The target is UPF0235 protein A2X36_14410 from unclassified Elusimicrobiota.

Target sequence: MTGVPPRIEAAVFLKLRVHPGSKKDSIAKTGPDRYEISVRAPAENGRANAACLDLLGRELGVPPRSIRLIKGGKSPSKIVEVLQR

Starting nanobody, numbered sequentially: QVQLQESGGGSVQPGGSLTLSCAASGYTDSIYYIGWFRQAPGKENEGVAAIGTETGSATYADSVKGRFTISRDNAKDTVYLRMNSLKPEDTAIYYCASKDADDDDPNEYGYWGQGTQVTVSS

Computed backbone of the complex, before any changes:
């Protein structure tokens, strides 16, 4: 392998561990590209996902629409794409 | 582990078309992103196109927009690069690569194919 190839995407990916139905909303950075997130919202019908992206957006200083869930929609372990500006 | 195999390379005249395939095999359930890269003689590697395997969201390098189309076949763990209006500048070895949710670094392409040659010349 000869060096690191250039990135085509204009985005950064983050790994999330999400706990729905928690007593309070919280977010903690647990590594360079990793977050652990608790939300009061329940898991059903994407509500925890929406609350998670909103909380992450506030933590990162970006609008939630700049954050796209790309894997783990029904799982506590998620990959999101964050568009960089 | 995951193995990626490119196919569909070959020689064509300028203005011609080719479709490349990237077939993923092994433990593919955790793949979430597949990209195409190329390296031309005397040039650095460059990204060509990429697609999210669950979202279908595609991204293209400016040099290929409007000429190349990346797509996926969810049933077969296969990603395609349809290349139209080929130019001599598109001559390169083309590689596919994937991102896997089980990798520690979500921003690295962890698996790479061996490459397929595309030659555009008169």
């Amino acid at each position: 392998m000869t060096g690191v190839p250039p990135r085509i995407e204009a985005a950064v990916f983050l790994k999330l561990r999400v706990h729905p139905g928690s007593k309070k909303d919280s977010i903690a950075k647990t590594g360079p590209d990793r977050y652990e997130i608790s939300v009061r919202a329940p898991a059903e019908n994407g509500r925890a996902n929406a609350a998670c992206l909103d909380l992450l957006g506030r933590e990162l200083g970006v609008p939630p629409r700049s954050i796209r869930l790309i894997k783990g929609g029904k799982s506590p372990s998620k990959i999101v794409e964050v568009l960089q500006r | 582990q995951v193995q990626l195999q490119e196919s569909g390379g070959g020689s064509v005249q300028p203005g011609g078309s080719l479709t490349l395939s990237c077939a993923a095999s092994g433990y593919t359930d955790s793949i979430y992103y597949i990209g195409w890269f190329r390296q031309a003689p005397g040039k650095e590697n460059e990204g060509v196109a990429a697609i999210g395997t669950e979202t279908g969201s595609a991204t293209y390098a400016d040099s290929v927009k409007g000429r190349f189309t990346i797509s996926r076949d969810n049933a077969k763990d296969t990603v395609y690069l349809r290349m139209n209006s080929l130019k001599p500048e598109d001559t390169a070895i083309y590689y596919c690569a994937s991102k896997d949710a089980d990798d520690d670094d979500p921003n690295e392409y962890g698996y790479w194919g061996q490459g397929t040659q595309v030659t555009v010349s008169s």

All structures and binding outcomes below are computational predictions, not measurements.

## Step 1: N107S and Y109F

In the binder's CDR3, N107S shortens a residue that rests on target F13 and hydrogen-bonds to its backbone and to target D33. Y109F alters a hydrogen-bond partner of target E9. Predicted affinity decreases sharply, and the starting design remains the template. No reliable binding mode emerges, plausibly because hydrogen bonds are lost.

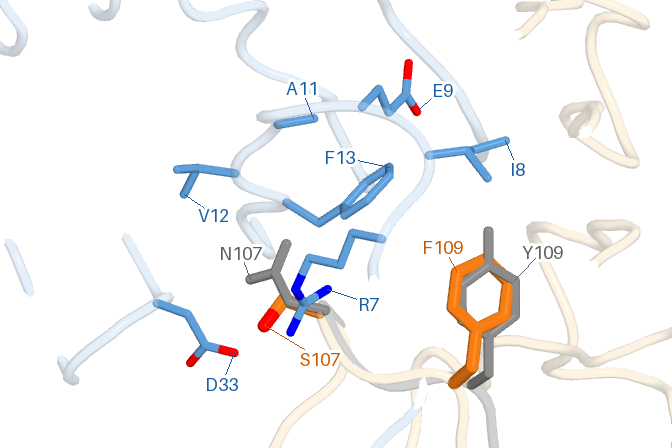
N107S and Y109F near target E9, F13 and D33, with old side chains gray, new ones orange and target residues blue. The close-ups each come from a single predicted structure, whose polar contacts are dashed; the discussion ignores those that don't recur across predictions.

## Step 2: S57W and G110N

S57W enlarges a CDR2 serine that grazes target R68, while G110N replaces a CDR3 glycine with no persistent contact. The pair is predicted to be beneficial and enters the template. Binder W57 lies against target R68, whereas N110 stays unengaged. Aromatic rings pair well with arginine, a likely but unisolated contribution.

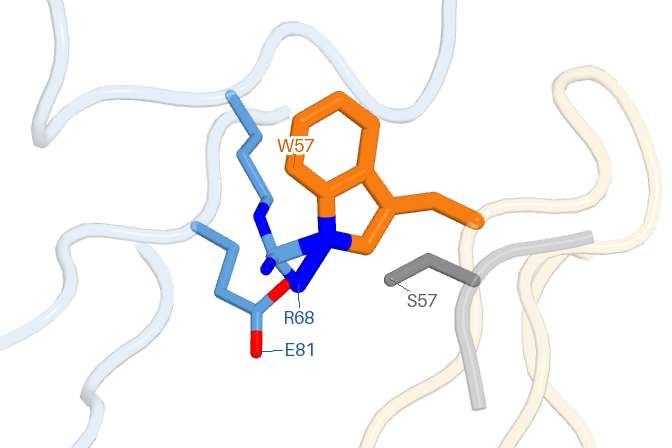
S57W beside target R68 and E81.

## Step 3: G52R

G52R puts arginine at a CDR2 position without lasting target contacts. The edit is predicted to be strongly deleterious and is discarded. The nanobody cannot be placed confidently, perhaps because the loop as it stands accommodates the long, charged side chain poorly.

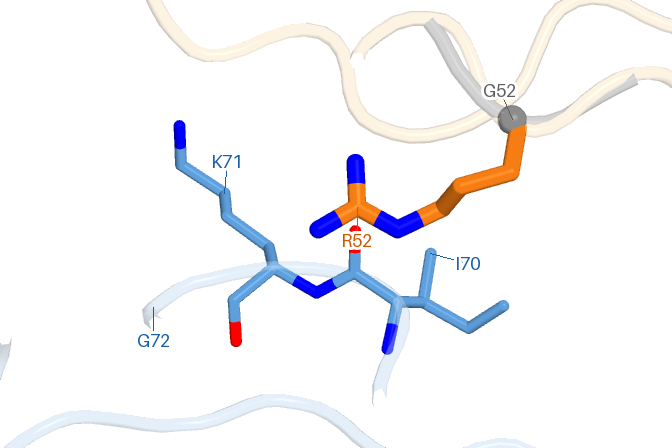
G52R overlaid on the template's pose, near target I70, K71 and G72.

## Step 4: G52R and T55V

G52R returns with T55V, which replaces a CDR2 threonine lying against target I70. Predicted affinity increases, and both edits are kept. Binder V55 and R52 both contact target I70, and R52 forms salt bridges with target E9 and E81 despite the nearby positive charge of target R68. Elsewhere, binder T59 gains a hydrogen bond to target E9 as binder K65 loses its salt bridge there. Only valine distinguishes this variant from step 3, so a more hydrophobic neighbor may let the arginine settle.

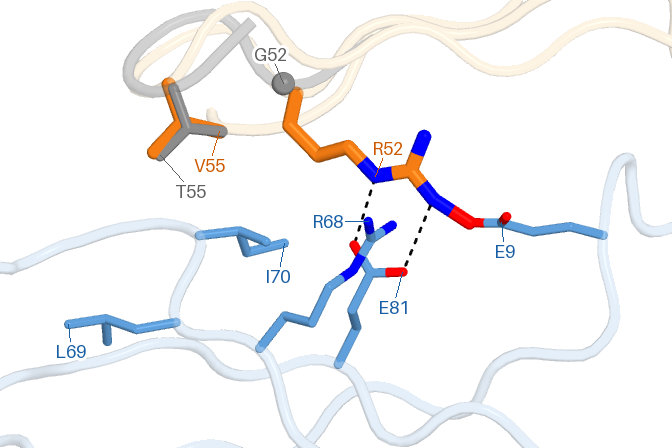
G52R and T55V among target E9, R68, I70 and E81.

## Step 5: V55S

V55S exchanges the valine on target I70 for a small polar residue. It is predicted to destabilize the complex greatly and is dropped. No dependable pose remains. With binder R52 present, both serine and threonine fare badly here, suggesting a need for nonpolar packing.

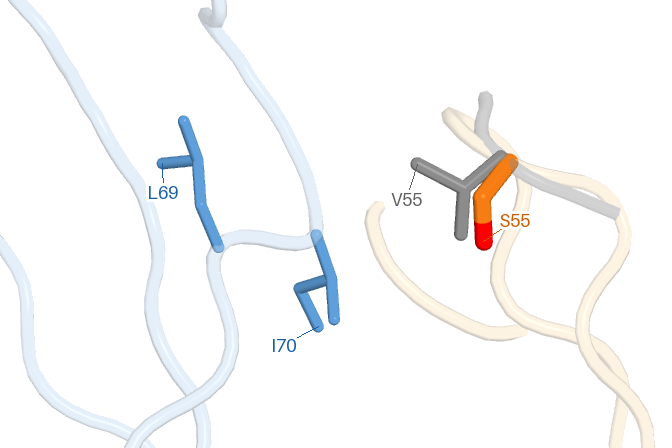
V55S superimposed on the template's pose, beside target L69 and I70.

## Step 6: G35D and P106E

G35D alters a CDR1 glycine that brushes target I8, and P106E replaces a CDR3 proline nestled against target F13, L14, K15 and D33. A large decrease in predicted affinity leaves the template unchanged. The bound arrangement is uncertain. Lost proline packing, repulsion from target D33 or crowding near target I8 could each contribute.

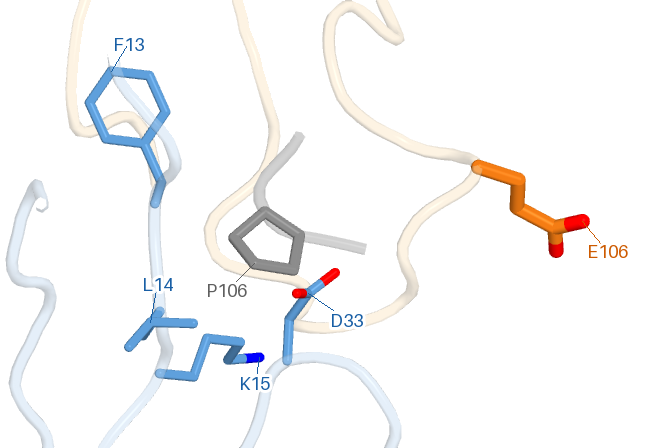
P106E overlaid on the template's pose, with target F13, L14, K15 and D33.

## Step 7: Y109V

Y109V shrinks the CDR3 tyrosine, which in this template leans on target P5. The edit is predicted to be highly deleterious and is not retained. No convincing complex forms in the prediction, possibly because valine lacks the ring's reach.

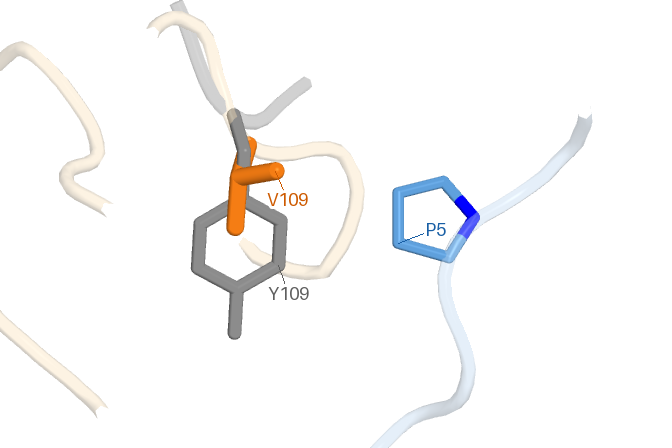
Y109V placed on the template's pose, next to target P5.

## Step 8: E54S and N107Y

E54S removes a CDR2 glutamate that forms a salt bridge with target K71 and hydrogen-bonds to the target G72 backbone. N107Y enlarges the asparagine bonded to target F13 and D33. Together they are predicted to destabilize the complex severely, and neither is kept. The pose is unresolved, which could reflect the lost charge pair, the bulky ring or both.

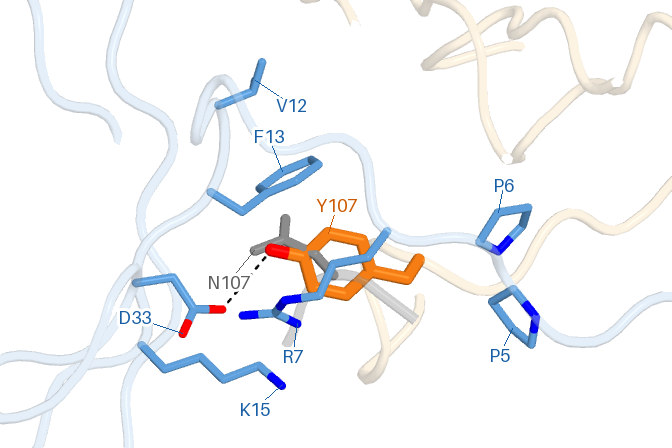
N107Y near target V12, F13, K15 and D33.

## Step 9: A101Q

A101Q lengthens a CDR3 alanine that touches target K71 and I79 and bonds through its backbone to target K15. Predicted affinity falls steeply, so the template stands. No trustworthy pose is found; a polar amide may be poorly suited to the nonpolar surface around target I79.

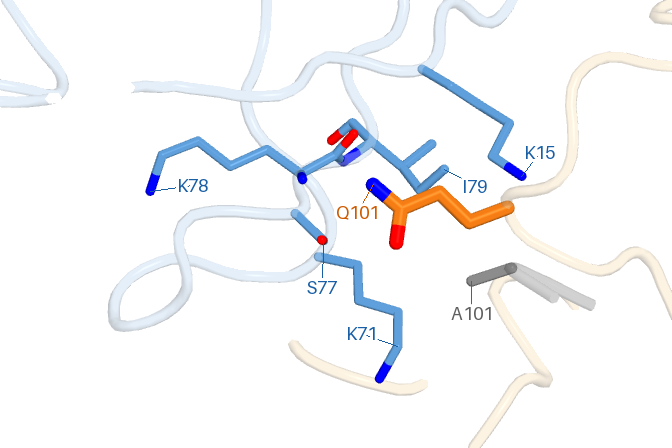
A101Q overlaid on the template's pose, near target K15, K71 and I79.

## Step 10: Y32F

Y32F removes the hydroxyl from a CDR1 ring seated against target I70, K71 and I79. The edit is predicted to stabilize the complex and is carried forward. Binder F32 keeps those contacts and adds target F13, although binder W112 leaves target M1. This largely hydrophobic patch probably prefers a fully nonpolar ring.

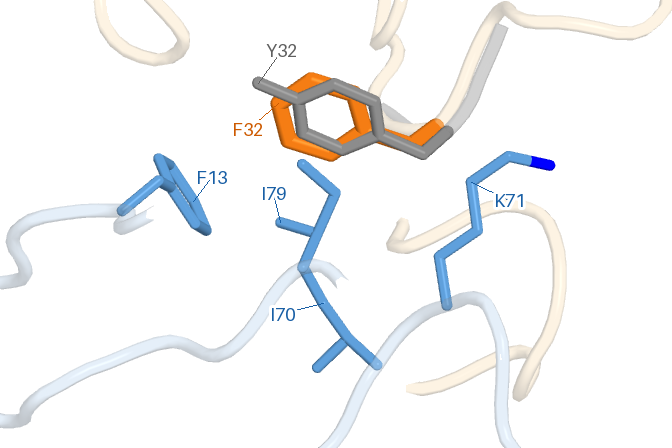
Y32F against target F13, I70, K71 and I79.

## Step 11: F32Y and W57S

F32Y restores the hydroxyl at that patch, and W57S removes the tryptophan now covering target R68 and I70. The double reversion is predicted to be strongly deleterious and is rejected. Binder Y32 retains the ring's contacts, but S57 holds none, and binder V55 slips off target I70. Hydrogen bonds from binder D29 and T59 also disappear. Since Y32 was tolerated earlier, the tryptophan may help seat CDR2.

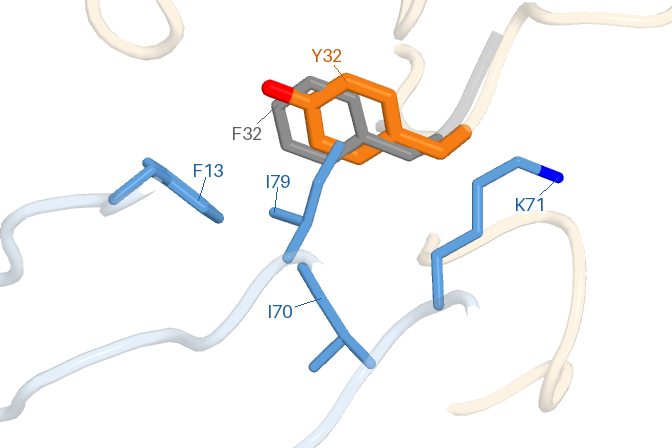
F32Y with target F13, I70, K71 and I79.

## Step 12: N107S

N107S, now alone, shortens the asparagine bonded to target D33 and the target F13 backbone. Predicted affinity decreases greatly, and asparagine stays. The variant has no well-defined pose, probably because serine is too short to make the same bonds.

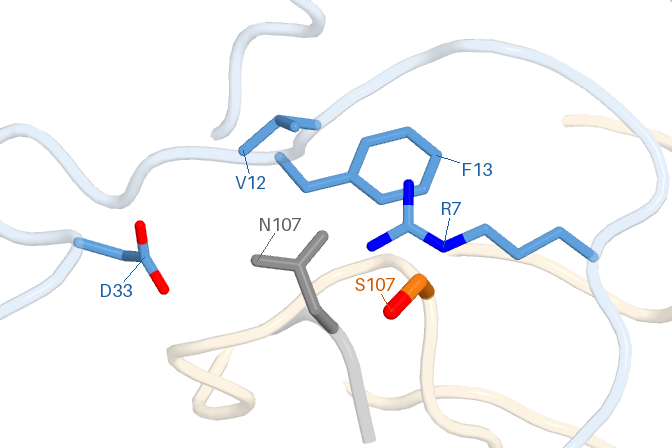
N107S superimposed on the template's pose, near target F13 and D33.

## Step 13: Y33L

Y33L replaces a CDR1 tyrosine resting on target F13. The edit is predicted to be beneficial and joins the template. Leucine contacts both target F13 and E9, and the bonds around E9 reorganize. Binder K99 takes over the salt bridge from R52, which now bonds to the E9 backbone, while binder Y109 replaces T59 as a hydrogen-bond partner. The smaller side chain may make room for this arrangement.

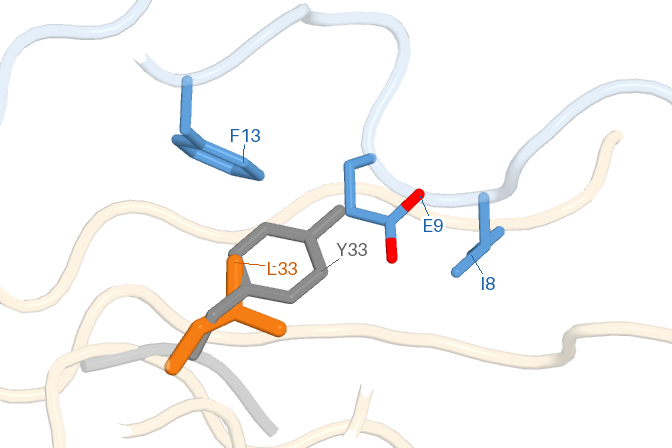
Y33L beside target I8, E9 and F13.

## Step 14: W57S and K99M

W57S strips the ring from target R68 and I70, while K99M neutralizes the CDR3 lysine that pairs with target E9 and touches target F13. Major destabilization of the complex is predicted, and both edits are dropped. No credible pose results, and lost packing cannot be separated from lost charge as the cause.

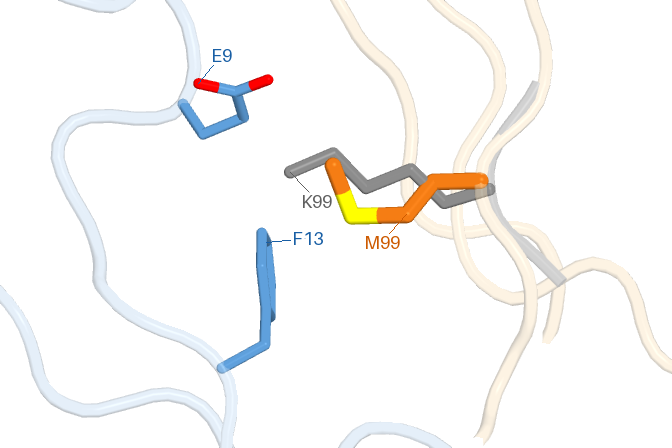
K99M overlaid on the template's pose, near target E9 and F13.

## Step 15: L33A and D104T

L33A trims the leucine on target E9 and F13, and D104T replaces a CDR3 aspartate that skims target K15 and R34. Predicted affinity drops markedly, leaving the template as it is. Neither new residue holds a target contact, and binder R52 and K99 lose their bonds to target E9. Leucine may support that network, though D104T could share responsibility.

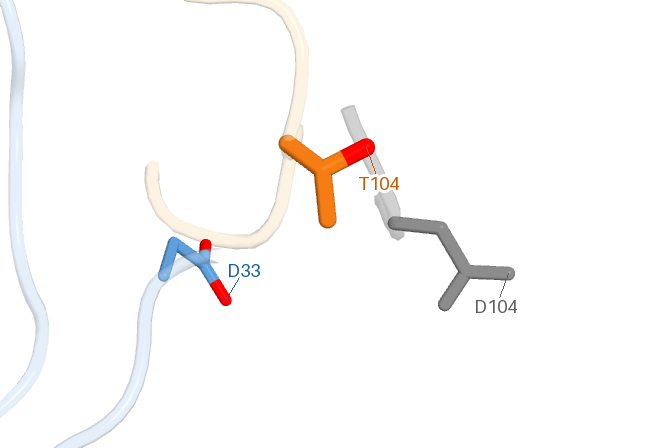
D104T near target D33, with the previous binder laid onto the new pose.

## Step 16: A101L

A101L enlarges the alanine against target K71 and I79. The edit is predicted to be roughly neutral and is not adopted. Leucine keeps the backbone bond to target K15 and touches target S77 and I79, while the binder I31 backbone gains a bond to target K71. The contrast with glutamine suggests that polarity matters more than size here.

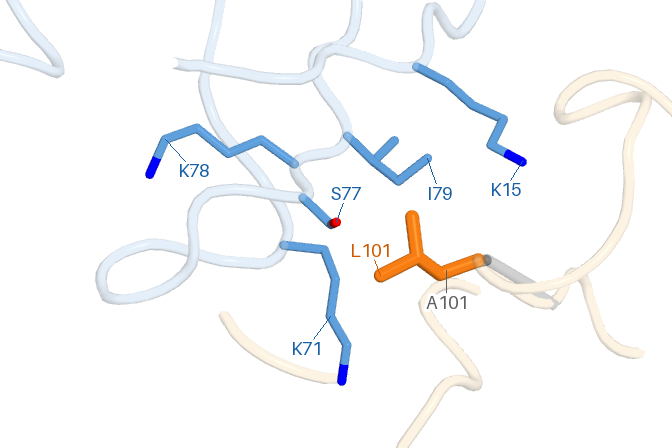
A101L among target K15, K71, S77 and I79.

## Final design and target preferences

The best design is the template from step 13: QVQLQESGGGSVQPGGSLTLSCAASGYTDSIFLIGWFRQAPGKENEGVAAIRTEVGWATYADSVKGRFTISRDNAKDTVYLRMNSLKPEDTAIYYCASKDADDDDPNEYNYWGQGTQVTVSS

It carries Y32F, Y33L, G52R, T55V, S57W and G110N, and its predicted affinity is far above that of the starting nanobody.

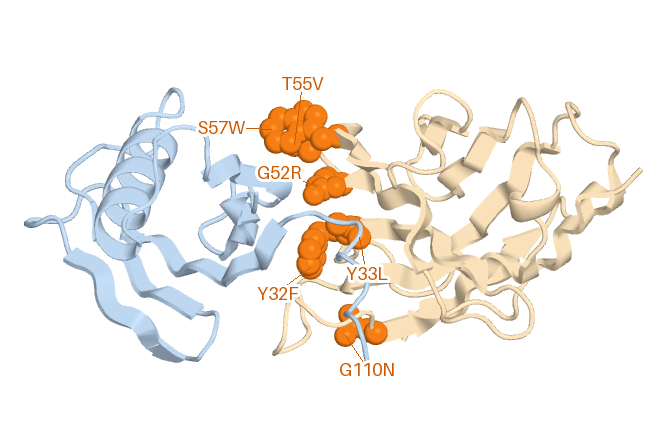
The final complex, with the target pale blue, the binder pale orange and side chains changed from the start as orange spheres.

The predictions favor nonpolar coverage of target F13, I70 and I79, supplied by binder F32, L33, V55 and alanine or leucine at 101, with W57 extending over target R68. Around this core they favor complementary charges: binder R52 (accompanied by V55) with target E81, binder K99 with target E9, and binder E54 with target K71. In CDR3, they favor N107 for bonding to the target F13 backbone, Y109 beside target E9, and P106 for packing. Support for binder E54, W57, K99 and P106 comes from paired edits.

The predictions argue against polar side chains at binder positions 55 and 101, shrinking N107 or Y109, and edits that dismantle the network around target E9.